# Mutations in a minibinder against a Carnegiea gigantea PLAT domain-containing protein

The target is a PLAT domain-containing protein from Carnegiea gigantea.

Target sequence: MDKTSQEFCMLVPYDMATHVNGTGRLKASQELARAKGNAVNFPQGQGCTYIVEVQTGDRNWAGTSATVDLRLCYNQTACFVYIPDLTDFGLAGPSHKYFQRGNLDFFRILTKKNCHDVCKITIGHDNAGTSPDWYLDYVKVEAYDGSVPKFENLFVVYQWIAKGQLHLNVTHCPTIKAAAAQLAYVLPSSAI

Starting binder sequence: MRKLKVIYDPDEREATAYLDGEPLEVDEILKNEKGTVVAFQFSDGSTLRIDKDGNLEYFPAEQ

Co-folded model of the target and the binder:
Amino acid sequence: MDKTSQEFCMLVPYDMATHVNGTGRLKASQELARAKGNAVNFPQGQGCTYIVEVQTGDRNWAGTSATVDLRLCYNQTACFVYIPDLTDFGLAGPSHKYFQRGNLDFFRILTKKNCHDVCKITIGHDNAGTSPDWYLDYVKVEAYDGSVPKFENLFVVYQWIAKGQLHLNVTHCPTIKAAAAQLAYVLPSSAI
Amino acid sequence: MRKLKVIYDPDEREATAYLDGEPLEVDEILKNEKGTVVAFQFSDGSTLRIDKDGNLEYFPAEQ
């Protein structure tokens, strides 16, 4: 039985990676092509569901009109997920105005590879639009294998993300790091 | 400029990619909550994003 496949094609600036640092955006007609299974290894297993919660601060002008991106990382140097536009995964749909003052926004990312601990994130924006400056309280990352919770981690920020510093690296490794202890010190209080 | 081609098989949940006909390994496939493919991530650190309208955007490896 033949299978339906999808084909994605574009021209990309690849020949001088260090000299080309832009988006080669082409309007491609969607091409749907059939492809049969082949001898290429198909991963067996489950993949991962990541739930990302982003709390924009409740202060004047905290929201952003800019495009927000996110990296999920195993540690300080090794990252495994890059999301150029976090709203692609937003649970409130494409018409919702994400990252507005006081919003708690939820994102669901399904990966092919199994769940990894997330010990660092990089979060930021492209400074685009009329009101790009963003005050971010925190980001929470949860991971599930099917319905089975695998880990969760809270990345406390409480900073402006604006021109001059468009991306923040936030490290919180629950296995006892000095930096993580400092970040936990500034967590928002839910206690009375 | 080089031609990037990705063939995604939704039944097998597998992708193969080529850069000017040469194989490029696909390291990750990202899907939204509806199971729609949103991005392919390649072994060289680059990413191909597919927006809600089917438009493509390429992000080179971070420098």
């Amino acid at each position: 039985m033949d299978k339906t496949s999808q084909e994605f094609c574009m021209l990309v600036p690849y020949d001088m990676a260090t000299h080309v640092n832009g988006t080669g955006r082409l309007k491609a007609s969607q091409e749907l092509a059939r492809a049969k299974g082949n001898a290429v290894n198909f991963p067996q297993g489950q993949g991962c569901t990541y739930i990302v919660e982003v709390q924009t601060g409740d202060r004047n002008w905290a929201g952003t009109s800019a495009t927000v991106d996110l990296r999920l990382c195993y540690n300080q140097t090794a990252c495994f997920v890059y999301i150029p536009d976090l709203t692609d995964f937003g649970l409130a749909g494409p018409s919702h105005k994400y990252f507005q003052r006081g919003n708690l926004d939820f994102f669901r990312i399904l990966t092919k590879k199994n769940c990894h601990d997330v010990c660092k994130i990089t979060i930021g924006h492209d400074n685009a639009g009329t009101s790009p400056d963003w005050y971010l309280d925190y980001v929470k990352v949860e991971a599930y294998d099917g319905s089975v919770p695998k880990f969760e981690n809270l990345f406390v920020v409480y900073q402006w993300i604006a021109k001059g510093q468009l991306h923040l690296n936030v490290t919180h490794c629950p296995t006892i790091k000095a930096a993580a202890a400092q970040l936990a010190y500034v967590l928002p209080s839910s206690a009375i | 400029m080089r031609k990037l081609k990705v063939i995604y098989d939704p039944d097998e949940r597998e992708a193969t990619a080529y850069l000017d006909g040469e194989p490029l390994e696909v390291d990750e496939i990202l899907k939204n909550e509806k199971g729609t493919v949103v991005a392919f991530q390649f072994s060289d650190g680059s990413t191909l994003r597919i927006d809600k309208d089917g438009n493509l955007e390429y992000f080179p490896a971070e420098q």

All structures and binding outcomes described here are computed, and none has been measured.

## 1. L4Y/E28Y

The predicted result for binder mutations L4Y/E28Y is that binding deteriorates sharply from the starting design. Binder L4 pairs its backbone with target M10 and rests against V12, while binder E28 lies along target T111 to K113, hydrogen bonding to the backbone. Both tyrosines only graze the target, the binder shifts, and its I29 loses backbone pairing with target K112. The starting design remains the current lead.

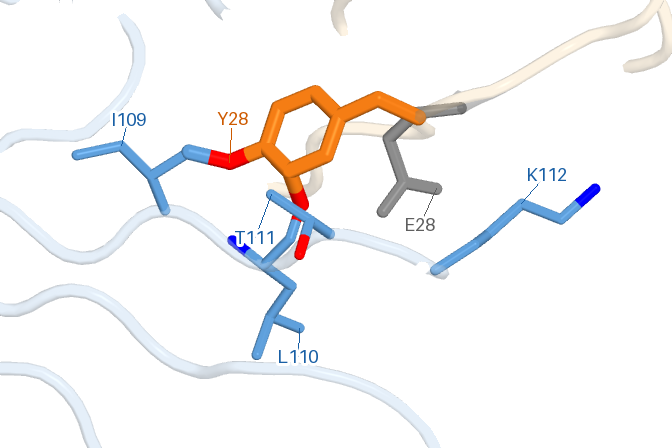
E28Y beside target I109 to K112, with the old binder overlaid on the new pose, the old side chain gray, the new one orange and target residues blue. Dashes in these pictures mark polar contacts in a single prediction; the text goes by what most predictions agree on, which may be fewer bonds.

## 2. L4Y

The L4Y variant's predicted engagement with the target fades markedly. Where leucine in the binder's first strand contacts target M10 and V12, tyrosine leaves the binder without a reliable placement. The larger ring may be hard to accommodate in this particular sequence background.

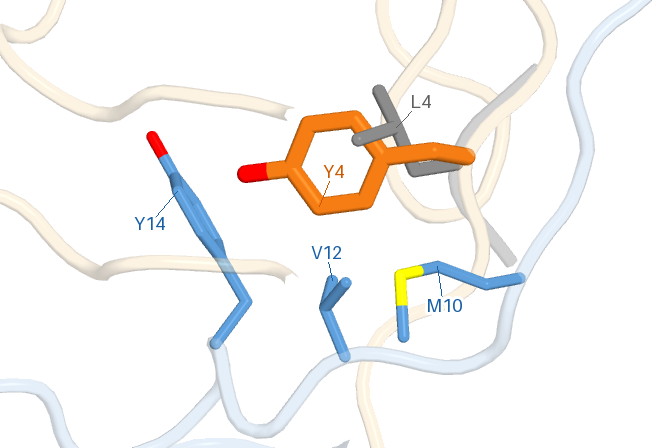
L4Y overlaid on the earlier pose, near target M10, V12 and Y14.

## 3. F59L

The model estimates that F59L greatly diminishes binding. F59, in the binder's sixth strand, sits against target Y82 and P84, and no dependable complex emerges with leucine. A flat aromatic face probably suits these two rings better than a branched aliphatic side chain does.

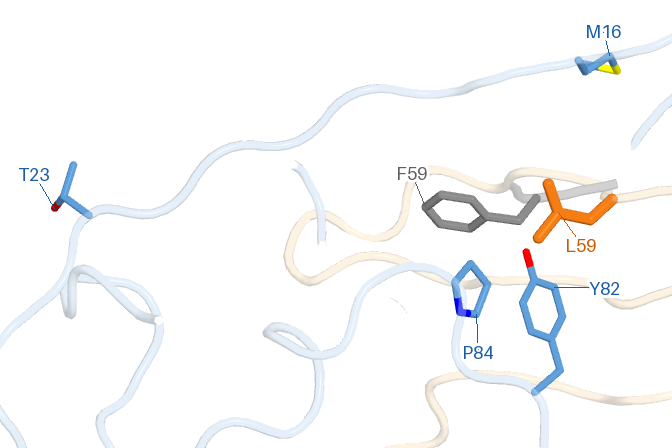
F59L with target Y82 and P84.

## 4. L30H/E57N

There is reason to expect that L30H/E57N makes binding much weaker. Binder L30 nestles among target V81, F89 and T111, whereas binder E57 hardly reaches target M10. The variant cannot be placed with confidence. A polar histidine on a largely hydrophobic patch is a plausible cause, although the mutations are not separated.

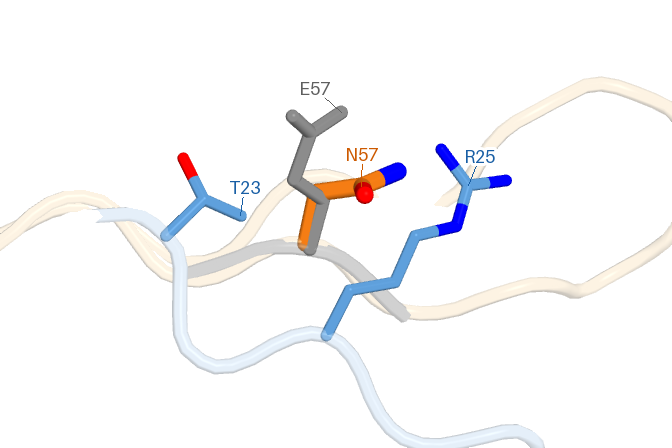
E57N overlaid on the earlier pose, near target T23 and R25.

## 5. E28S

Against the target, E28S makes for a much worse predicted binder. E28, in the binder's third strand, hydrogen bonds to the backbone of target K112 and K113, and the bound arrangement becomes uncertain without it. Serine is presumably too short to reach the same groups, and it offers the lysines no negative charge.

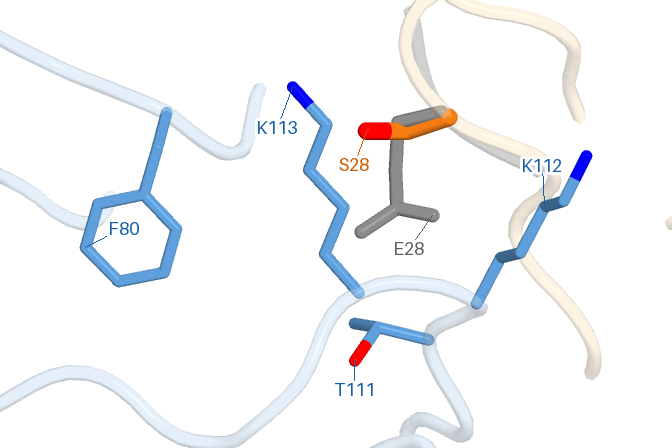
E28S overlaid on the earlier pose, near target T111, K112 and K113.

## 6. K31Y/R49F

For K31Y/R49F, the prediction is that binding deteriorates severely. Binder Y31 keeps the lysine's backbone pairing with target L110 and adds contact with F42, T111 and K112. Binder F49 still touches target P84 but cannot form the arginine's salt bridges with D85 and D88. Losing these charge pairs may outweigh the added packing.

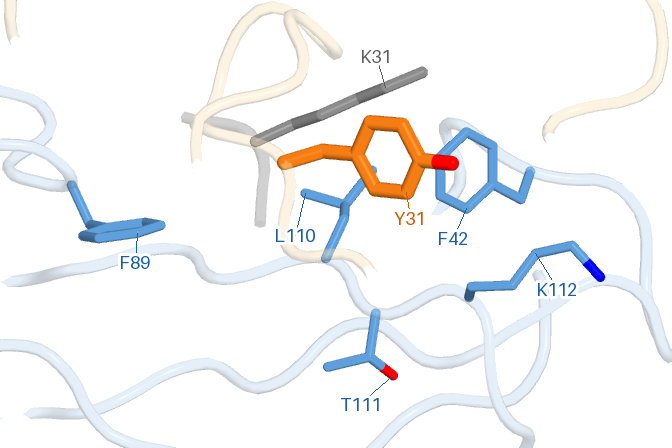
K31Y with target F42, L110, T111 and K112.

## 7. K5N/D9M

The K5N/D9M variant's engagement is expected to fade substantially. Binder K5 lies against target E7 and C9 and forms a salt bridge with E7, while binder D9 only brushes target T4 and S5. No trustworthy pose results. Asparagine lacks the charge and is a poor strand former, which could explain the loss, but D9M may also contribute.

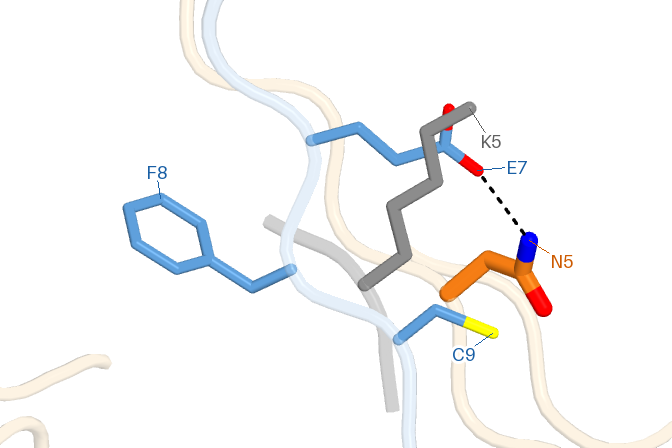
K5N with target E7, F8 and C9.

## 8. N32F

By the model's estimate, N32F diminishes binding. Binder N32 has only marginal contacts, and phenylalanine settles onto target F89, G90 and L91. However, neighboring binder E33 leaves target L91 and R108, and binder P10 leaves target T4. The ring seems to gain its contacts at the expense of existing ones.

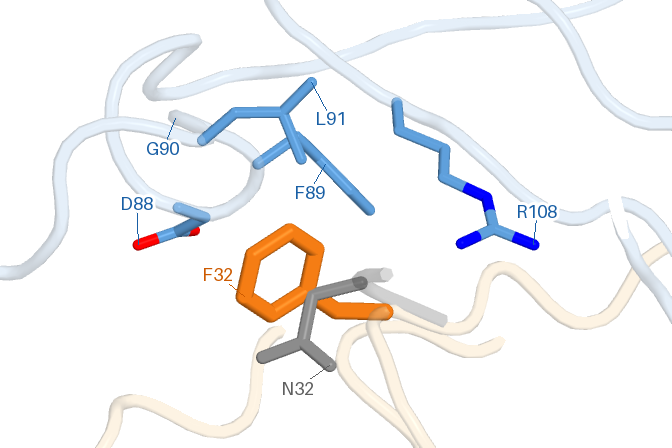
N32F with target F89, G90, L91 and R108.

## 9. P10H/Q63T

P10H/Q63T is expected to make binding stronger. Binder loop residue P10 simply touches target T4, whereas histidine pairs its backbone with T4, contacts S5 and hydrogen bonds to Q6. The pose shifts, and the salt bridge from binder K5 to target E7 is lost. Binder position 63 has no lasting contact before or after, so the hydrogen bond donors that histidine has and proline lacks offer a plausible but unisolated explanation. Both mutations enter the current lead.

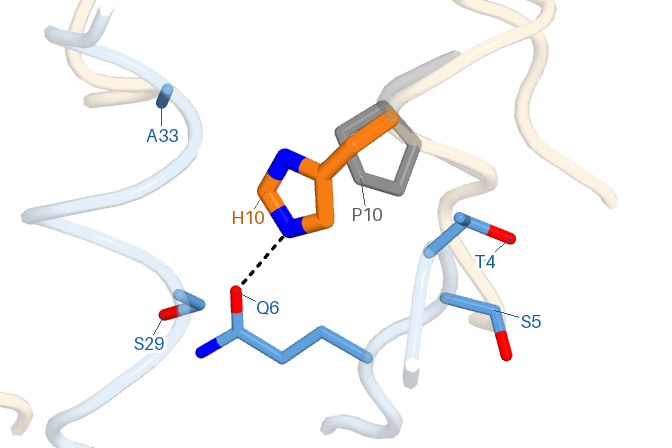
P10H near target T4, S5 and Q6, with the old binder overlaid on the new pose.

## 10. L4Y/R13L

Against the target, L4Y/R13L makes for a better predicted binder. Binder Y4 now preserves the leucine's backbone pairing with target M10 and its contact with V12. In the second strand, binder R13 scarcely meets the target, but L13 rests on target V40 and hydrogen bonds through its backbone to K112.

Since L4Y alone is damaging in design 2, its tolerance here probably depends on R13L, the inherited P10H/Q63T, or both. This design becomes the current lead.

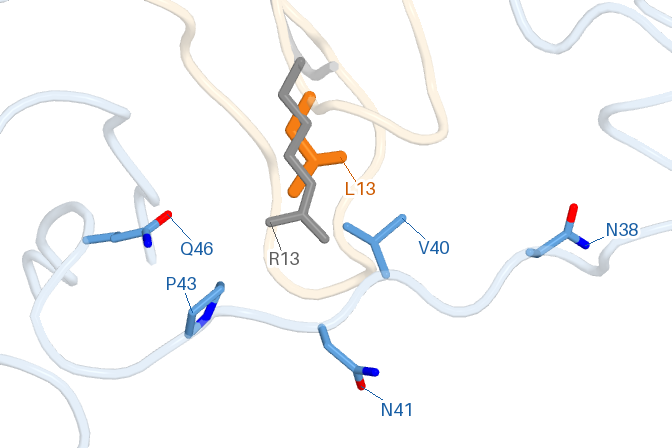
R13L with target N38, V40 and P43.

## 11. L48Y/F59I

The computed outcome for L48Y/F59I is that binding deteriorates greatly. Binder Y48 keeps the leucine's contact with target M10, reaches F8 and hydrogen bonds to the backbone of C9 and M10. Binder I59 retains target P84 but loses Y82. The decline fits a need for the ring at binder position 59, as in design 3, though a cost from L48Y cannot be excluded.

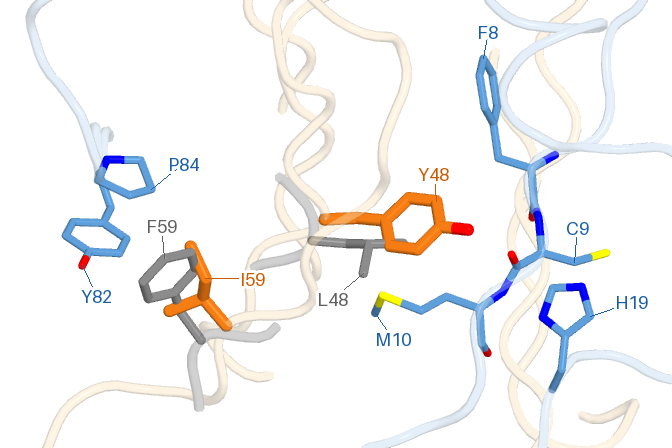
L48Y/F59I with target F8, C9, M10, Y82 and P84.

## 12. V6I/F59L

The V6I/F59L variant's modelled engagement fades steeply. Binder I6, like valine, pairs with and leans on target F8. Binder L59 keeps target Y82 and P84 and adds R25, while binder T47 loses target Y82. These contacts do not explain so large a decline, although it agrees with the result for F59L alone.

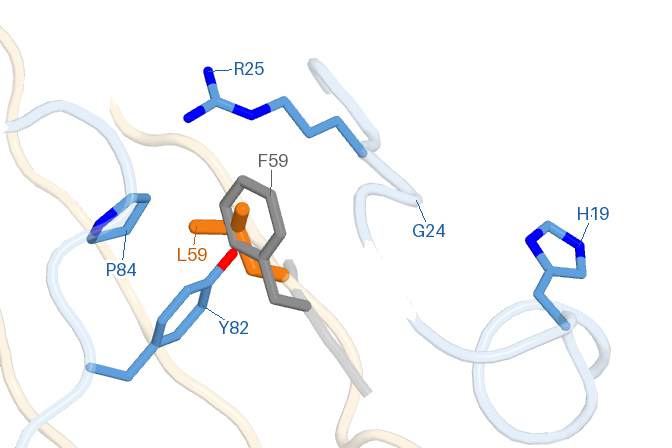
F59L with target H19, R25, Y82 and P84.

## 13. K31F

The model estimates that K31F boosts binding. In the current lead, binder K31 touches target F42 and pairs its backbone with L110. Phenylalanine keeps that pairing and spreads across target V40, F42, L110 and K112, probably burying more nonpolar surface. The gain comes even though binder H10 loses its hydrogen bonds to target T4 and Q6.

K31F joins the current lead. The benefit of a ring here also suggests that R49F is the liability in design 6.

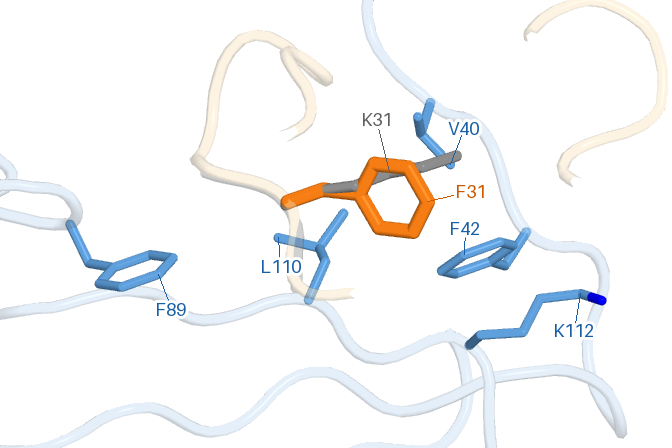
K31F with target V40, F42, L110 and K112.

## 14. D9K

There is reason to expect that D9K makes binding neither stronger nor weaker. Binder D9 only skims target T4, and lysine likewise skims D2, T4 and S5. The position appears too peripheral for a charge reversal to matter, and the current lead is retained.

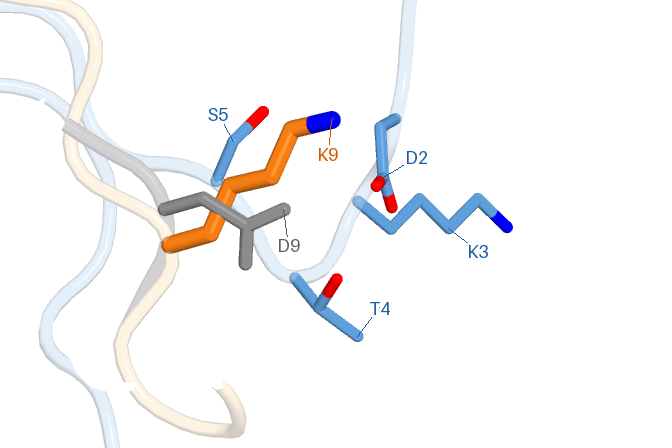
D9K with target D2, T4 and S5.

## 15. R49Y

Against the target, R49Y makes for a worse predicted binder. Tyrosine in the binder's fifth strand keeps the contact with target P84 and hydrogen bonds to D88, but the arginine's salt bridges to D85 and D88 disappear. A neutral hydrogen bond apparently cannot replace a positive charge at this acidic patch.

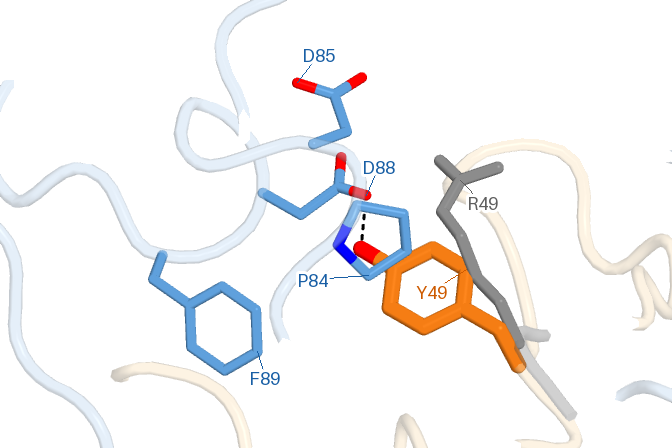
R49Y with target P84, D85 and D88.

## 16. Y8Q/F59S

For Y8Q/F59S, predicted binding deteriorates heavily. Binder Q8 maintains backbone pairing with target Q6 but gives up the tyrosine's contact with target F8. Binder S59 hardly reaches the surface of target H19, Y82 and P84 that phenylalanine covers. Removing either ring could contribute to the loss.

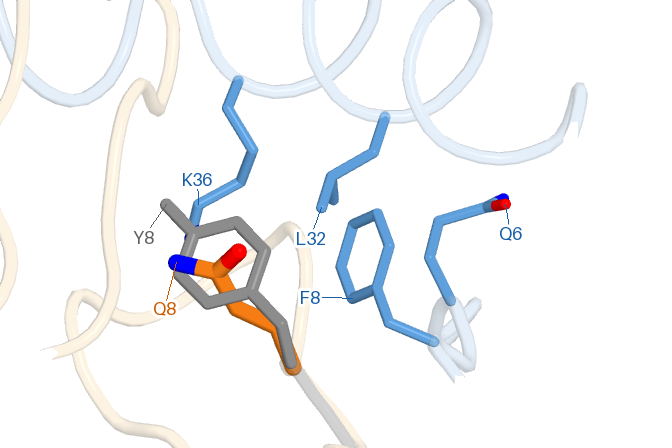
Y8Q with target Q6 and F8.

## 17. V6T/R49Q

The V6T/R49Q variant's engagement is predicted to fade drastically. The binder shifts, and its T6 loses both of the valine's links to target F8, backbone pairing and packing. Binder Q49 touches target P84 and hydrogen bonds to D88 but forms no salt bridges. A hydroxyl at a nonpolar contact and the missing charge may both be costly.

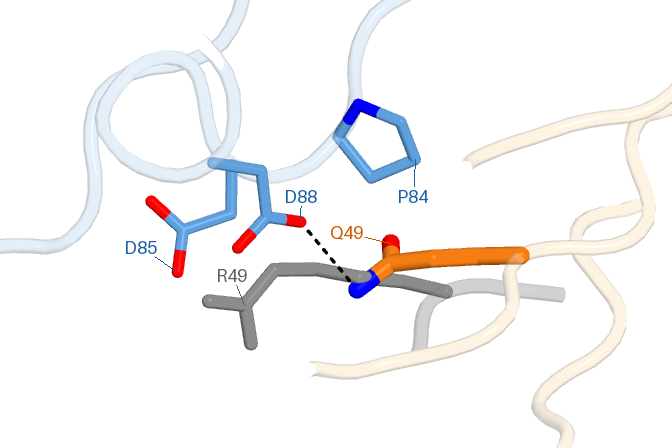
R49Q with target P84, D85 and D88.

## 18. D27E/I29S

By the model's estimate, D27E/I29S leaves binding essentially unchanged. Binder E27 keeps the aspartate's backbone hydrogen bond to target K113 and adds a salt bridge to it. Binder S29 loses the isoleucine's backbone pairing and packing with target K112. Gains and losses may cancel, and neither mutation is carried forward.

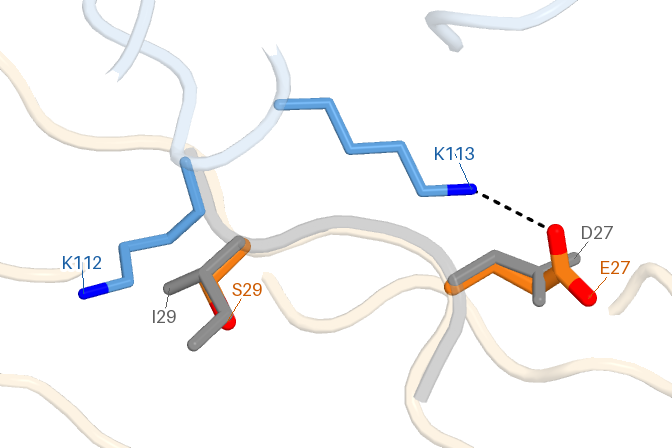
D27E/I29S with target K112 and K113.

## Overall best design and what the predictions favor

Design 13 is the best overall, carrying L4Y/P10H/R13L/K31F/Q63T. Its predicted binding is far better than that of the starting design, and its interface is modelled with confidence.

Final binder sequence: MRKYKVIYDHDELEATAYLDGEPLEVDEILFNEKGTVVAFQFSDGSTLRIDKDGNLEYFPAET

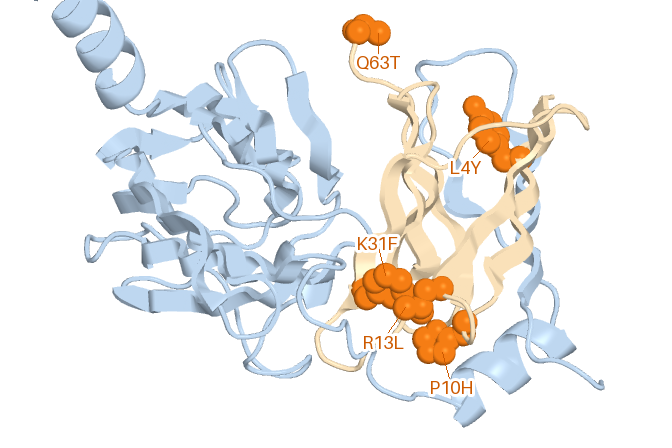
The final complex, with the target pale blue, the binder pale orange and side chains that differ from the start as orange spheres.

The predictions favor a binder that pairs its strands with the target's backbone. Binder R2, Y4, V6 and Y8 pair with target V12, M10, F8 and Q6, respectively. Binder I29 and F31 pair with target K112 and L110, and binder L56 and Y58 with target G22 and V20.

On this framework, single mutations give the clearest support for phenylalanine at two binder positions: 31, over target V40, F42 and L110, and 59, against target Y82 and P84. They also favor binder R49 opposite target D85 and D88, and binder E28 reaching the backbone of target K112 and K113. Paired mutations suggest, less firmly, nonpolar side chains at binder positions 6, 13 and 30, facing target F8, V40 and F89, and a lysine at binder position 5 beside target E7.

The predictions disfavor removing the binder's ring at 59, neutralizing 49, shortening 28 to serine or placing phenylalanine at 32. Tyrosine at binder position 4 is tolerated only alongside certain other changes. Added contacts do not reliably improve predicted binding, particularly when they come with the loss of one of the established aromatic or charged anchors.